# Design review: a helical minibinder for a VRR-NUC domain-containing protein

The starting design was an 81-residue, three-helix minibinder modelled against a VRR-NUC domain-containing protein.

Target: MARRAAKTDANQQELVEVMRSMGVSVEITSSAHDGMTDLVVGYGGITVLVEVKDGNKVPSKRKLTPAQVKFHGGFKGAITVIETVDQAINLVNEIRKVAAQVKTNWNMGAVAYA

Starting design: NPMLKRIKRMLKEAKTGMSSSLGAHLYATALYRLMVAARDAGEIDGFSDDEKKEFNELLDEVFDVSLEMLKKLRAEQAAAQ

Computed backbone of the complex, before any changes:
């Protein structure tokens, strides 16, 4: 398989591998359409669109494009930006925590109908 | 209405009970999805007109909280640059 040459591709691959190793689903979606995020991350009924940014690039290369700004502003689901391994780890930890809290609060309330 | 009470409690938790803007955003977004799924499954078909109106108003508010928390997260990320 051909090796990706860009540093952004190598950073993205590392973040994907780390998140997958922590037991969440990660799909690469950057080729889907203009404005789409780089990744989709899923766990426990939570789906998050994730943009990967390389903090070493100049500010103009880290800006959202007009299509991305429109997409982010209009998308009615979870969307966020990560740049580092620590941020990827923190994202997965937060997703797992939220999934547990939402499941508990929604399902426990459901049994209180009587 | 027990479902409306549950939604109001969860909305308050999203606004004030989460330790991070990301967590609040994800929680509100998950609540939004559960509410849409419940409505699509017919779980509010038996609600009064006033209760359906309140449900849909809460749904919009949950969406607004999700976006507000996303904006807050992005501002925090920009400040860390």
């Amino acid at each position: 398989m051909a090796r990706r040459a860009a540093k952004t591709d190598a950073n993205q691959q590392e973040l994907v591998e780390v998140m997958r190793s922590m037991g969440v689903s990660v799909e690469i979606t950057s080729s889907a359409h203009d404005g789409m995020t780089d990744l989709v991350v899923g766990y426990g009924g939570i789906t998050v669109l994730v943009e990967v940014k390389d903090g070493n690039k100049v500010p103009s290369k880290r800006k959202l494009t007009p299509a991305q700004v429109k997409f982010h502003g209009g998308f009615k689901g979870a969307i966020t930006v990560i740049e580092t391994v620590d941020q990827a780890i923190n994202l997965v930890n937060e997703i797992r925590k939220v999934a547990a809290q939402v499941k508990t609060n929604w399902n426990m309330g459901a049994v209180a109908y009587a | 209405n027990p479902m409306l009470k549950r939604i109001k409690r969860m909305l308050k938790e999203a606004k004030t009970g989460m330790s991070s803007s990301l967590g609040a955003h994800l929680y509100a977004t998950a609540l939004y999805r559960l509410m849409v799924a419940a409505r699509d499954a017919g779980e509010i078909d038996g609600f009064s007109d006033d209760e359906k109106k309140e449900f849909n108003e809460l749904l919009d508010e949950v969406f607004d909280v999700s976006l507000e928390m996303l904006k807050k997260l992005r501002a925090e990320q920009a400040a860390a640059q």

The binder's first helix lay against target Asn105 and Trp106. Its second crossed a largely hydrophobic surface including target Val48, Ile95, Val98 and Val102, and its third reached target His72, Lys76 and Ile79. All structures and outcomes here were computed, with rankings drawn from scoring the predicted interfaces rather than from measurement.

## 1. Leucine 70 to glutamate

Binder Leu70, in helix 3, rested against target Ile79. With glutamate there, the design ranked worse. Glu70 still reached Ile79, but a carboxylate probably made a poor partner for that nonpolar side chain.

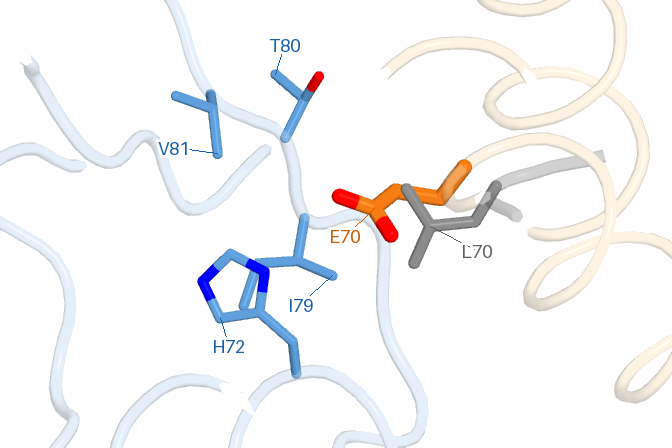
Leucine 70 to glutamate near target His72 and Ile79, with the old side chain gray, the new one orange and target residues blue. In every panel, a dashed line is a polar contact in that particular model; the text goes by what most predictions agree on, which may be fewer bonds.

## 2. Arginine 6 to serine, methionine 10 to threonine, glutamine 81 to serine

Binder Arg6 hydrogen-bonded to the target's Trp106 backbone and touched Trp106, Gly109 and Ala110. Met10 covered target Val102, Asn105 and Trp106, while the terminal Gln81 grazed target Arg62. Predicted affinity decreased sharply. Ser6 bonded to the Asn105 backbone, Thr10 only brushed Asn105, and Ser81 made no lasting contact. Uncovering Trp106 may have been costly, though no mutation was isolated.

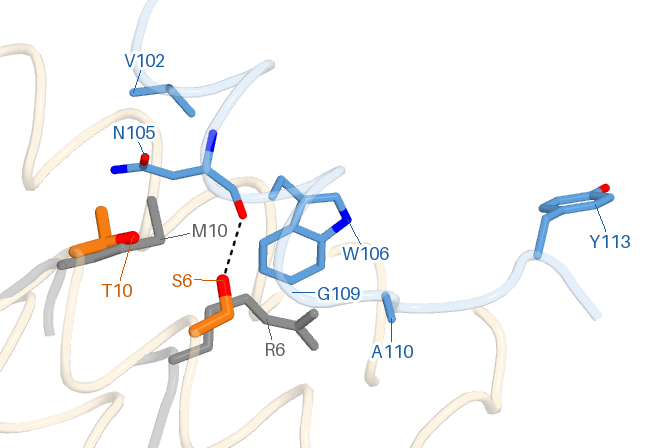
Arginine 6 to serine and methionine 10 to threonine near target Val102, Asn105 and Trp106.

## 3. Leucine 67 to lysine

Binder Leu67, in helix 3, skimmed target Phe75. The lysine variant was inferior by the score. Lys67 hydrogen-bonded to the backbones of target His72 and Phe75 and touched Gly73, while binder Arg6 lost its bond to target Trp106. New hydrogen bonds alone were evidently not enough.

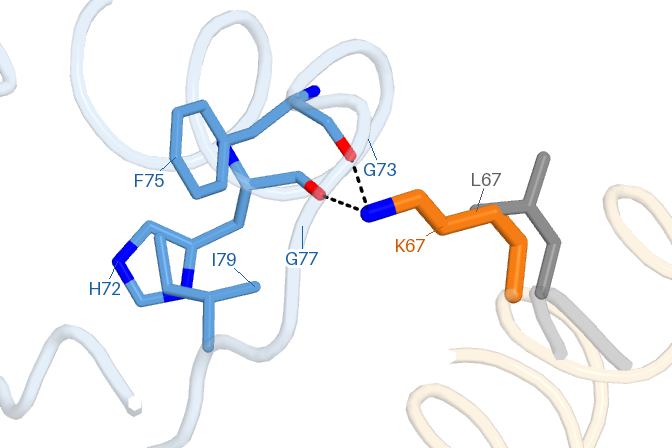
Leucine 67 to lysine beside target His72, Gly73 and Phe75.

## 4. Arginine 33 to serine

From helix 2, binder Arg33 hydrogen-bonded to the backbone of target Gly45. The mutation was predicted to be deleterious. Ser33 had no persistent contact, presumably being too short to span the gap.

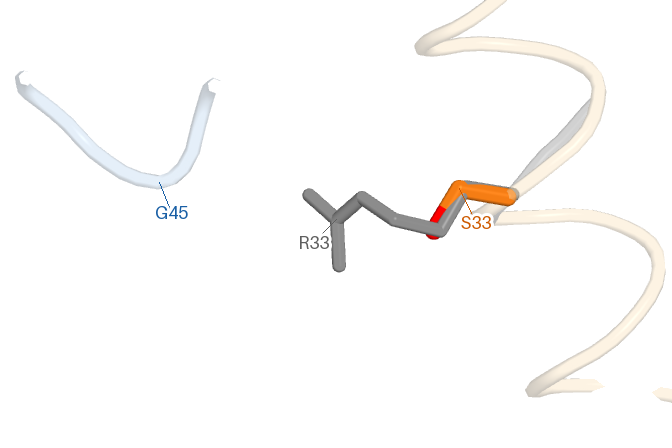
Arginine 33 to serine near target Gly45.

## 5. Tyrosine 32 to leucine

Binder Tyr32, in helix 2, had no stable target contact. Its replacement was predicted to be neutral, and the starting design was retained. Leu32 also stayed clear of the target, and contacts shifted elsewhere without net benefit.

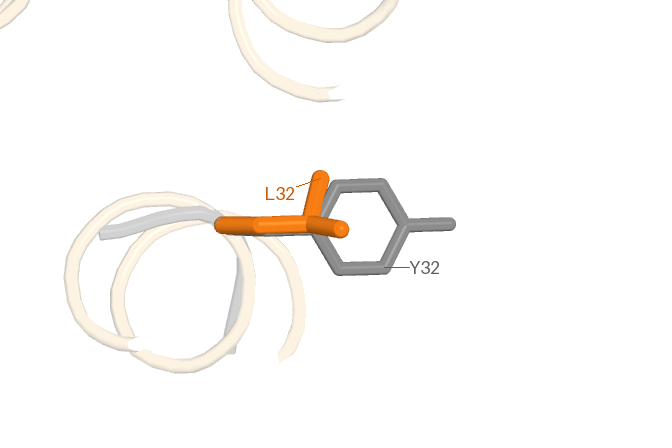
Tyrosine 32 to leucine, with the old binder laid onto the new pose and no target residue close enough to draw.

## 6. Arginine 6 to lysine, methionine 10 to tryptophan, tyrosine 27 to asparagine

Binder Arg6 and Met10 both met target Trp106. Tyr27 lay along target Val98, Gln101 and Val102 and hydrogen-bonded to Asn105. This combination ranked far worse, and no reliable binding arrangement emerged. Crowding by Trp10 and loss of the tyrosine ring were both plausible causes.

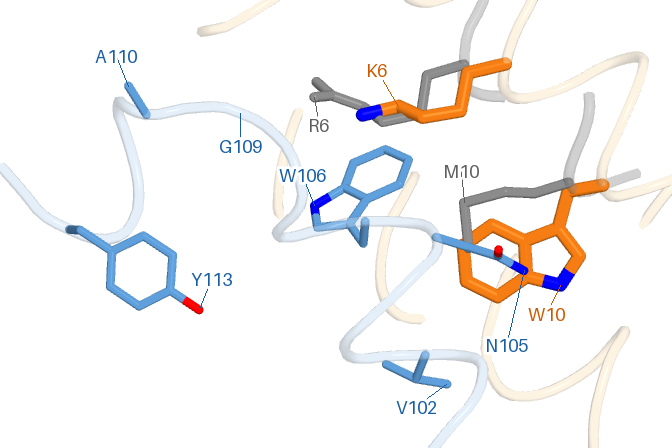
Methionine 10 to tryptophan and arginine 6 to lysine near target Asn105 and Trp106.

## 7. Phenylalanine 63 to tyrosine

Binder Phe63, in helix 3, leaned against target Lys76. Adding the hydroxyl increased predicted affinity, making this the best design so far. Tyr63 only grazed Lys76. Binder Leu26 shifted from target Ile95 and Val98 toward Ile46, and binder Arg74 reached target Ile79. These contacts did not clearly explain the gain.

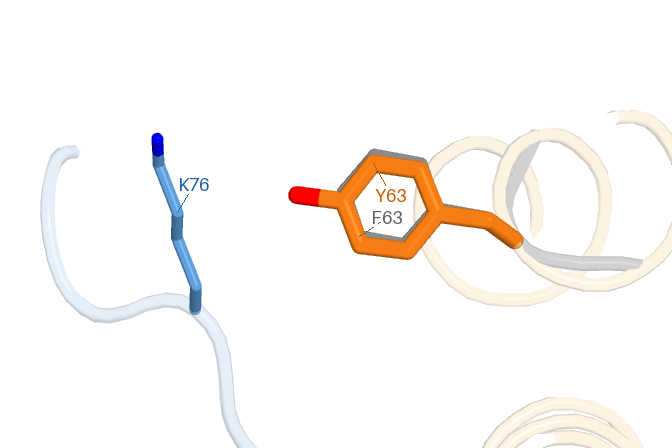
Phenylalanine 63 to tyrosine beside target Lys76, with the old binder laid onto the new pose.

## 8. Tyrosine 32 to aspartate, leucine 67 to lysine, arginine 74 to tyrosine

In the Tyr63 design, binder Tyr32 and Leu67 lacked lasting target contacts. Arg74 touched target His72 and Ile79 and bonded to the Ile79 backbone. The variant was superior by the score, and all three mutations were carried forward.

Tyr74 nestled against target Leu64, His72 and Val81 and hydrogen-bonded to His72. Lys67 again bonded to the His72 and Phe75 backbones, while Asp32 stayed off the target. Tyrosine's ring and hydroxyl plausibly suited this mixed nonpolar and polar patch. Lys67 alone had ranked worse in the starting design, so its value may have depended on context, but no single mutation could be credited.

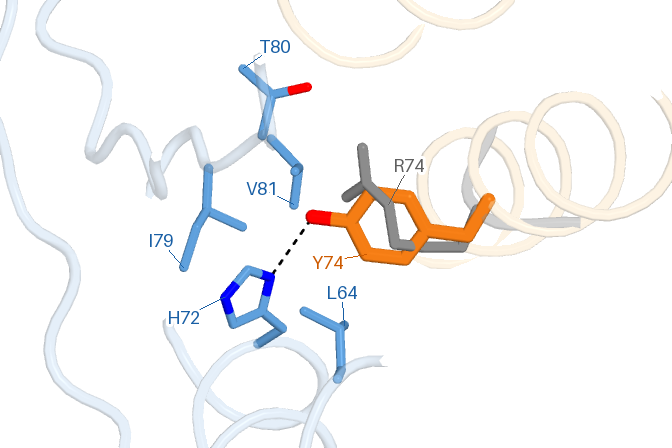
Arginine 74 to tyrosine near target Leu64, His72 and Val81, with the old binder laid onto the new pose.

## 9. Tyrosine 27 to threonine

Binder Tyr27 still spanned target Val98, Gln101 and Val102 and bonded to Asn105. Threonine ranked worse than the best design so far. It kept only a glancing contact with Val98, suggesting that this site needed the ring's breadth and the hydroxyl's reach.

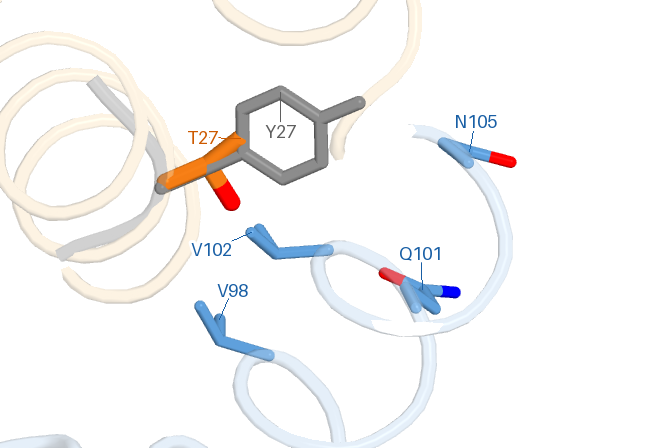
Tyrosine 27 to threonine beside target Val98, Gln101, Val102 and Asn105.

## 10. Methionine 69 to lysine

Binder Met69, in helix 3, made no regular contact with the target. Lysine was predicted to destabilize the complex greatly, leaving the binder's placement uncertain. Interface contacts offered no explanation, although the charge might have disturbed the binder's own packing.

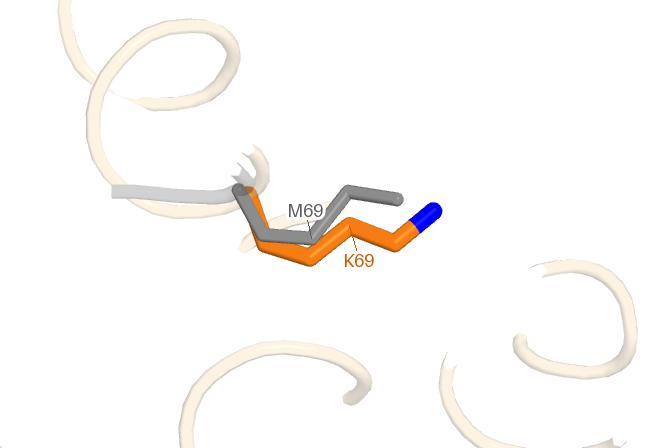
Methionine 69 to lysine, with no target residue close enough to draw.

## 11. Methionine 10 to leucine, leucine 26 to phenylalanine, leucine 31 to phenylalanine

Binder Leu26 sat among target Val48, Glu94, Ile95 and Val98. Met10 and Leu31 both touched target Trp106, with Met10 also reaching Val102 and Asn105. The result was markedly inferior by the score. Phe26 added contacts with target Ala78 and Leu91, and Phe31 kept Trp106, but Leu10 lost Val102 and binder Leu22 lost Leu91. The larger rings may have crowded a close fit, though the mutations were not separated.

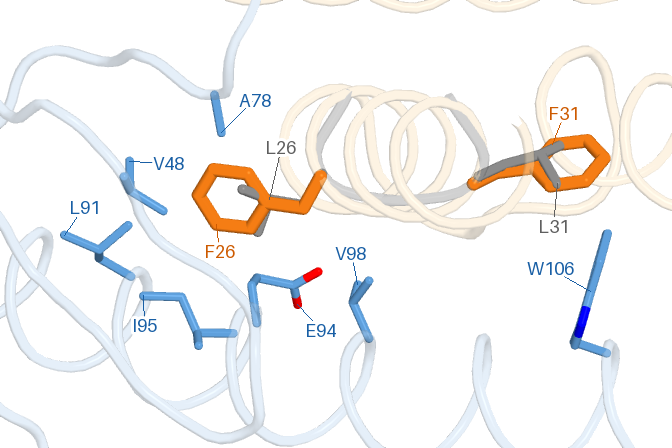
Leucines 26 and 31 to phenylalanine near target Val48, Ile95, Val98 and Trp106.

## 12. Lysine 53 to alanine

Binder Lys53, in helix 3, did not engage the target. Predicted affinity was essentially unchanged, and the mutation was not kept. Ala53 was likewise uninvolved, consistent with a position outside the interface.

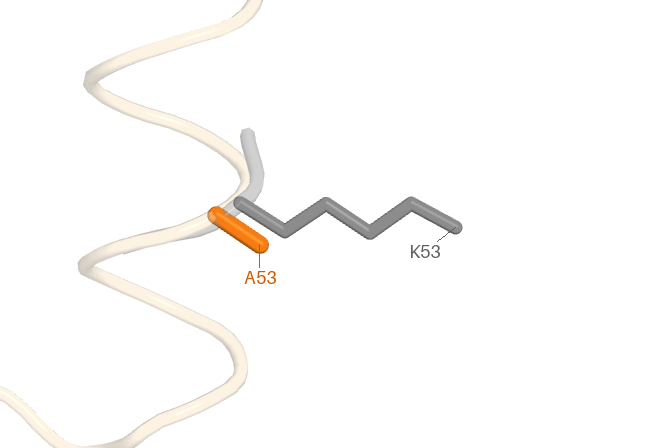
Lysine 53 to alanine, with no target residue near enough to draw.

## 13. Arginine 6 to tyrosine, glutamate 13 to isoleucine, leucine 26 to alanine

Binder Arg6 held target Trp106, Glu13 hydrogen-bonded to target Asn105, and Leu26 filled the patch around target Val48 and Ile95. Together, the mutations were predicted to be strongly deleterious. Tyr6 touched target Gly109, Ile13 merely brushed Asn105, and Ala26 retained only Val98. Lost hydrogen bonds and an underfilled hydrophobic site could each have contributed.

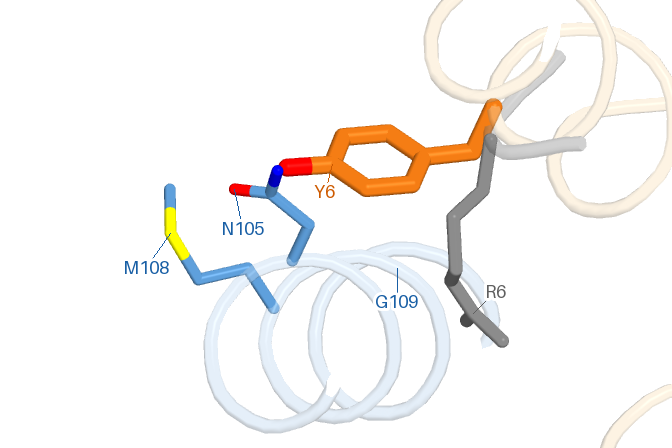
Arginine 6 to tyrosine near target Asn105, Met108 and Gly109, with the old binder laid onto the new pose.

## 14. Arginine 6 to asparagine

Binder Arg6 lay against target Trp106 and bonded to its backbone. The variant ranked about the same and was not adopted. Asn6 bonded to the target's Asn105 backbone and touched Gly109, while binder Ile7 lost Trp106 and Glu13 lost its bond to Asn105. Arginine thus appeared replaceable, suggesting that the accompanying mutations mattered in variants 2, 6 and 13.

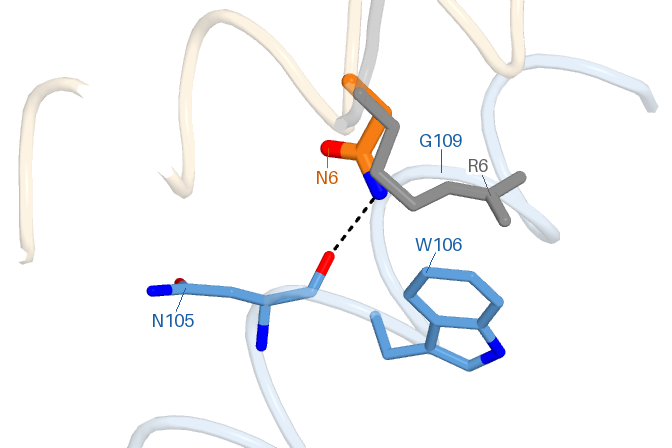
Arginine 6 to asparagine beside target Asn105, Trp106 and Gly109.

## 15. Leucine 26 to aspartate, leucine 31 to methionine, methionine 35 to phenylalanine

Binder Leu26 occupied the largely nonpolar site beside target Glu94, while Leu31 and Met35 flanked target Trp106. Predicted affinity decreased steeply, and the complex could not be modelled with confidence. Burying aspartate next to Glu94 was a likely liability, although it was not tested alone.

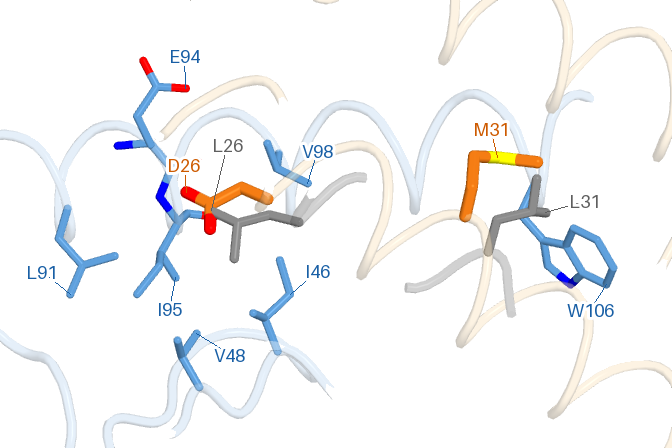
Leucine 26 to aspartate and leucine 31 to methionine near target Val48, Glu94 and Trp106, with the variant laid onto the earlier design's pose.

## 16. Alanine 30 to phenylalanine

Binder Ala30, in helix 2, faced target Val102. The substitution was predicted to destabilize the complex. Phe30 reached target Gly45 and Ile46 as well as Val102, but probably brought more bulk than the space comfortably allowed.

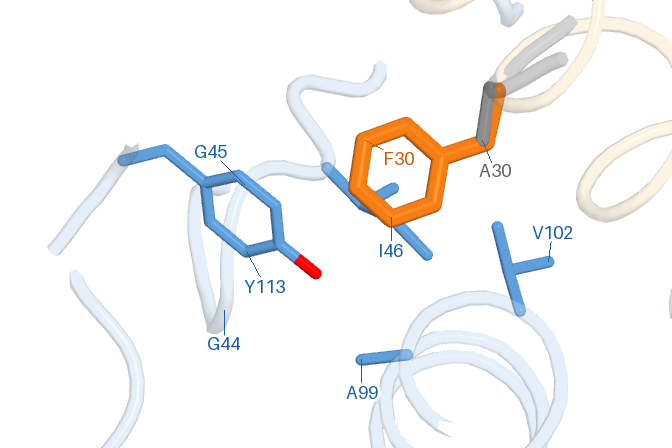
Alanine 30 to phenylalanine near target Gly45, Ile46 and Val102.

## 17. Leucine 31 to proline

Binder Leu31 met target Trp106 from within helix 2. The proline variant ranked far worse and yielded no dependable model of the complex. Lacking a backbone NH, proline probably disrupted this central helix.

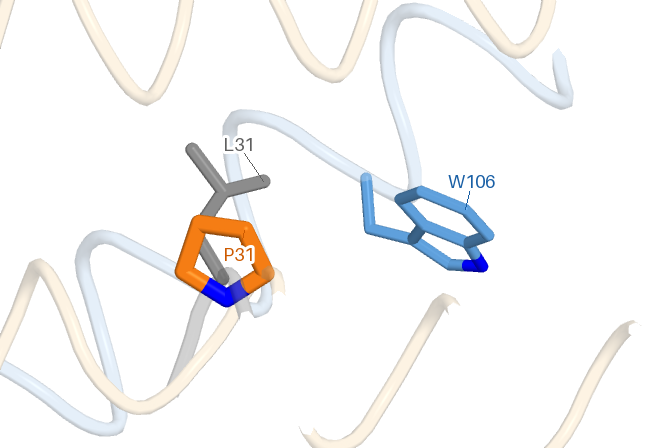
Leucine 31 to proline beside target Trp106.

## The best design and what the target wants

Variant 8 was the best overall, carrying Asp32, Tyr63, Lys67 and Tyr74. It ranked better than the start and had a confidently predicted interface.

Final design: NPMLKRIKRMLKEAKTGMSSSLGAHLYATALDRLMVAARDAGEIDGFSDDEKKEFNELLDEVYDVSKEMLKKLYAEQAAAQ

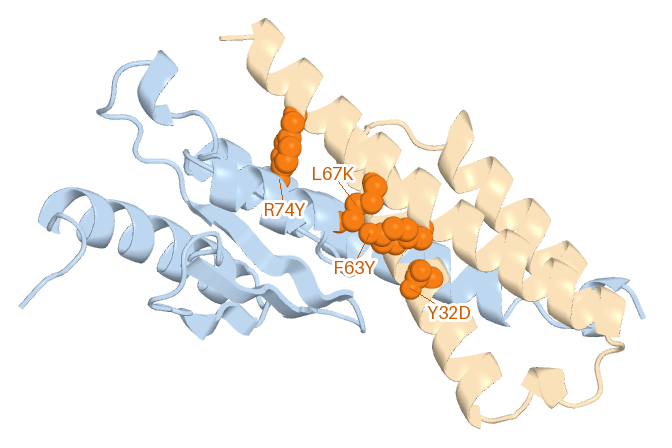
The final complex, with the target pale blue, the binder pale orange and side chains that differ from the start as orange spheres.

The predictions favored an intact second helix with closely fitted side chains: leucine at binder position 26 against target Val48, Ile95 and Val98, tyrosine at 27 reaching target Asn105, and a small residue at 30 facing target Val102. The best design surrounded target Trp106 with nonpolar Met10, Leu31, Leu34 and Met35. Long, polar Arg33 was preferred to serine.

On helix 3, the predictions favored nonpolar Leu70 against target Ile79 and tyrosine at 63. Tyr74 and Lys67, both near target His72, were favored as a set with Asp32. Binder positions 6, 32 and 53 each tolerated a substitution.

The predictions argued against charge at 69 or 70, bulk at 30, truncation at 27 and proline at 31. Every variant altering Met10 or Leu26 ranked far worse, though always alongside other mutations. Extra contacts did not by themselves make a design rank better.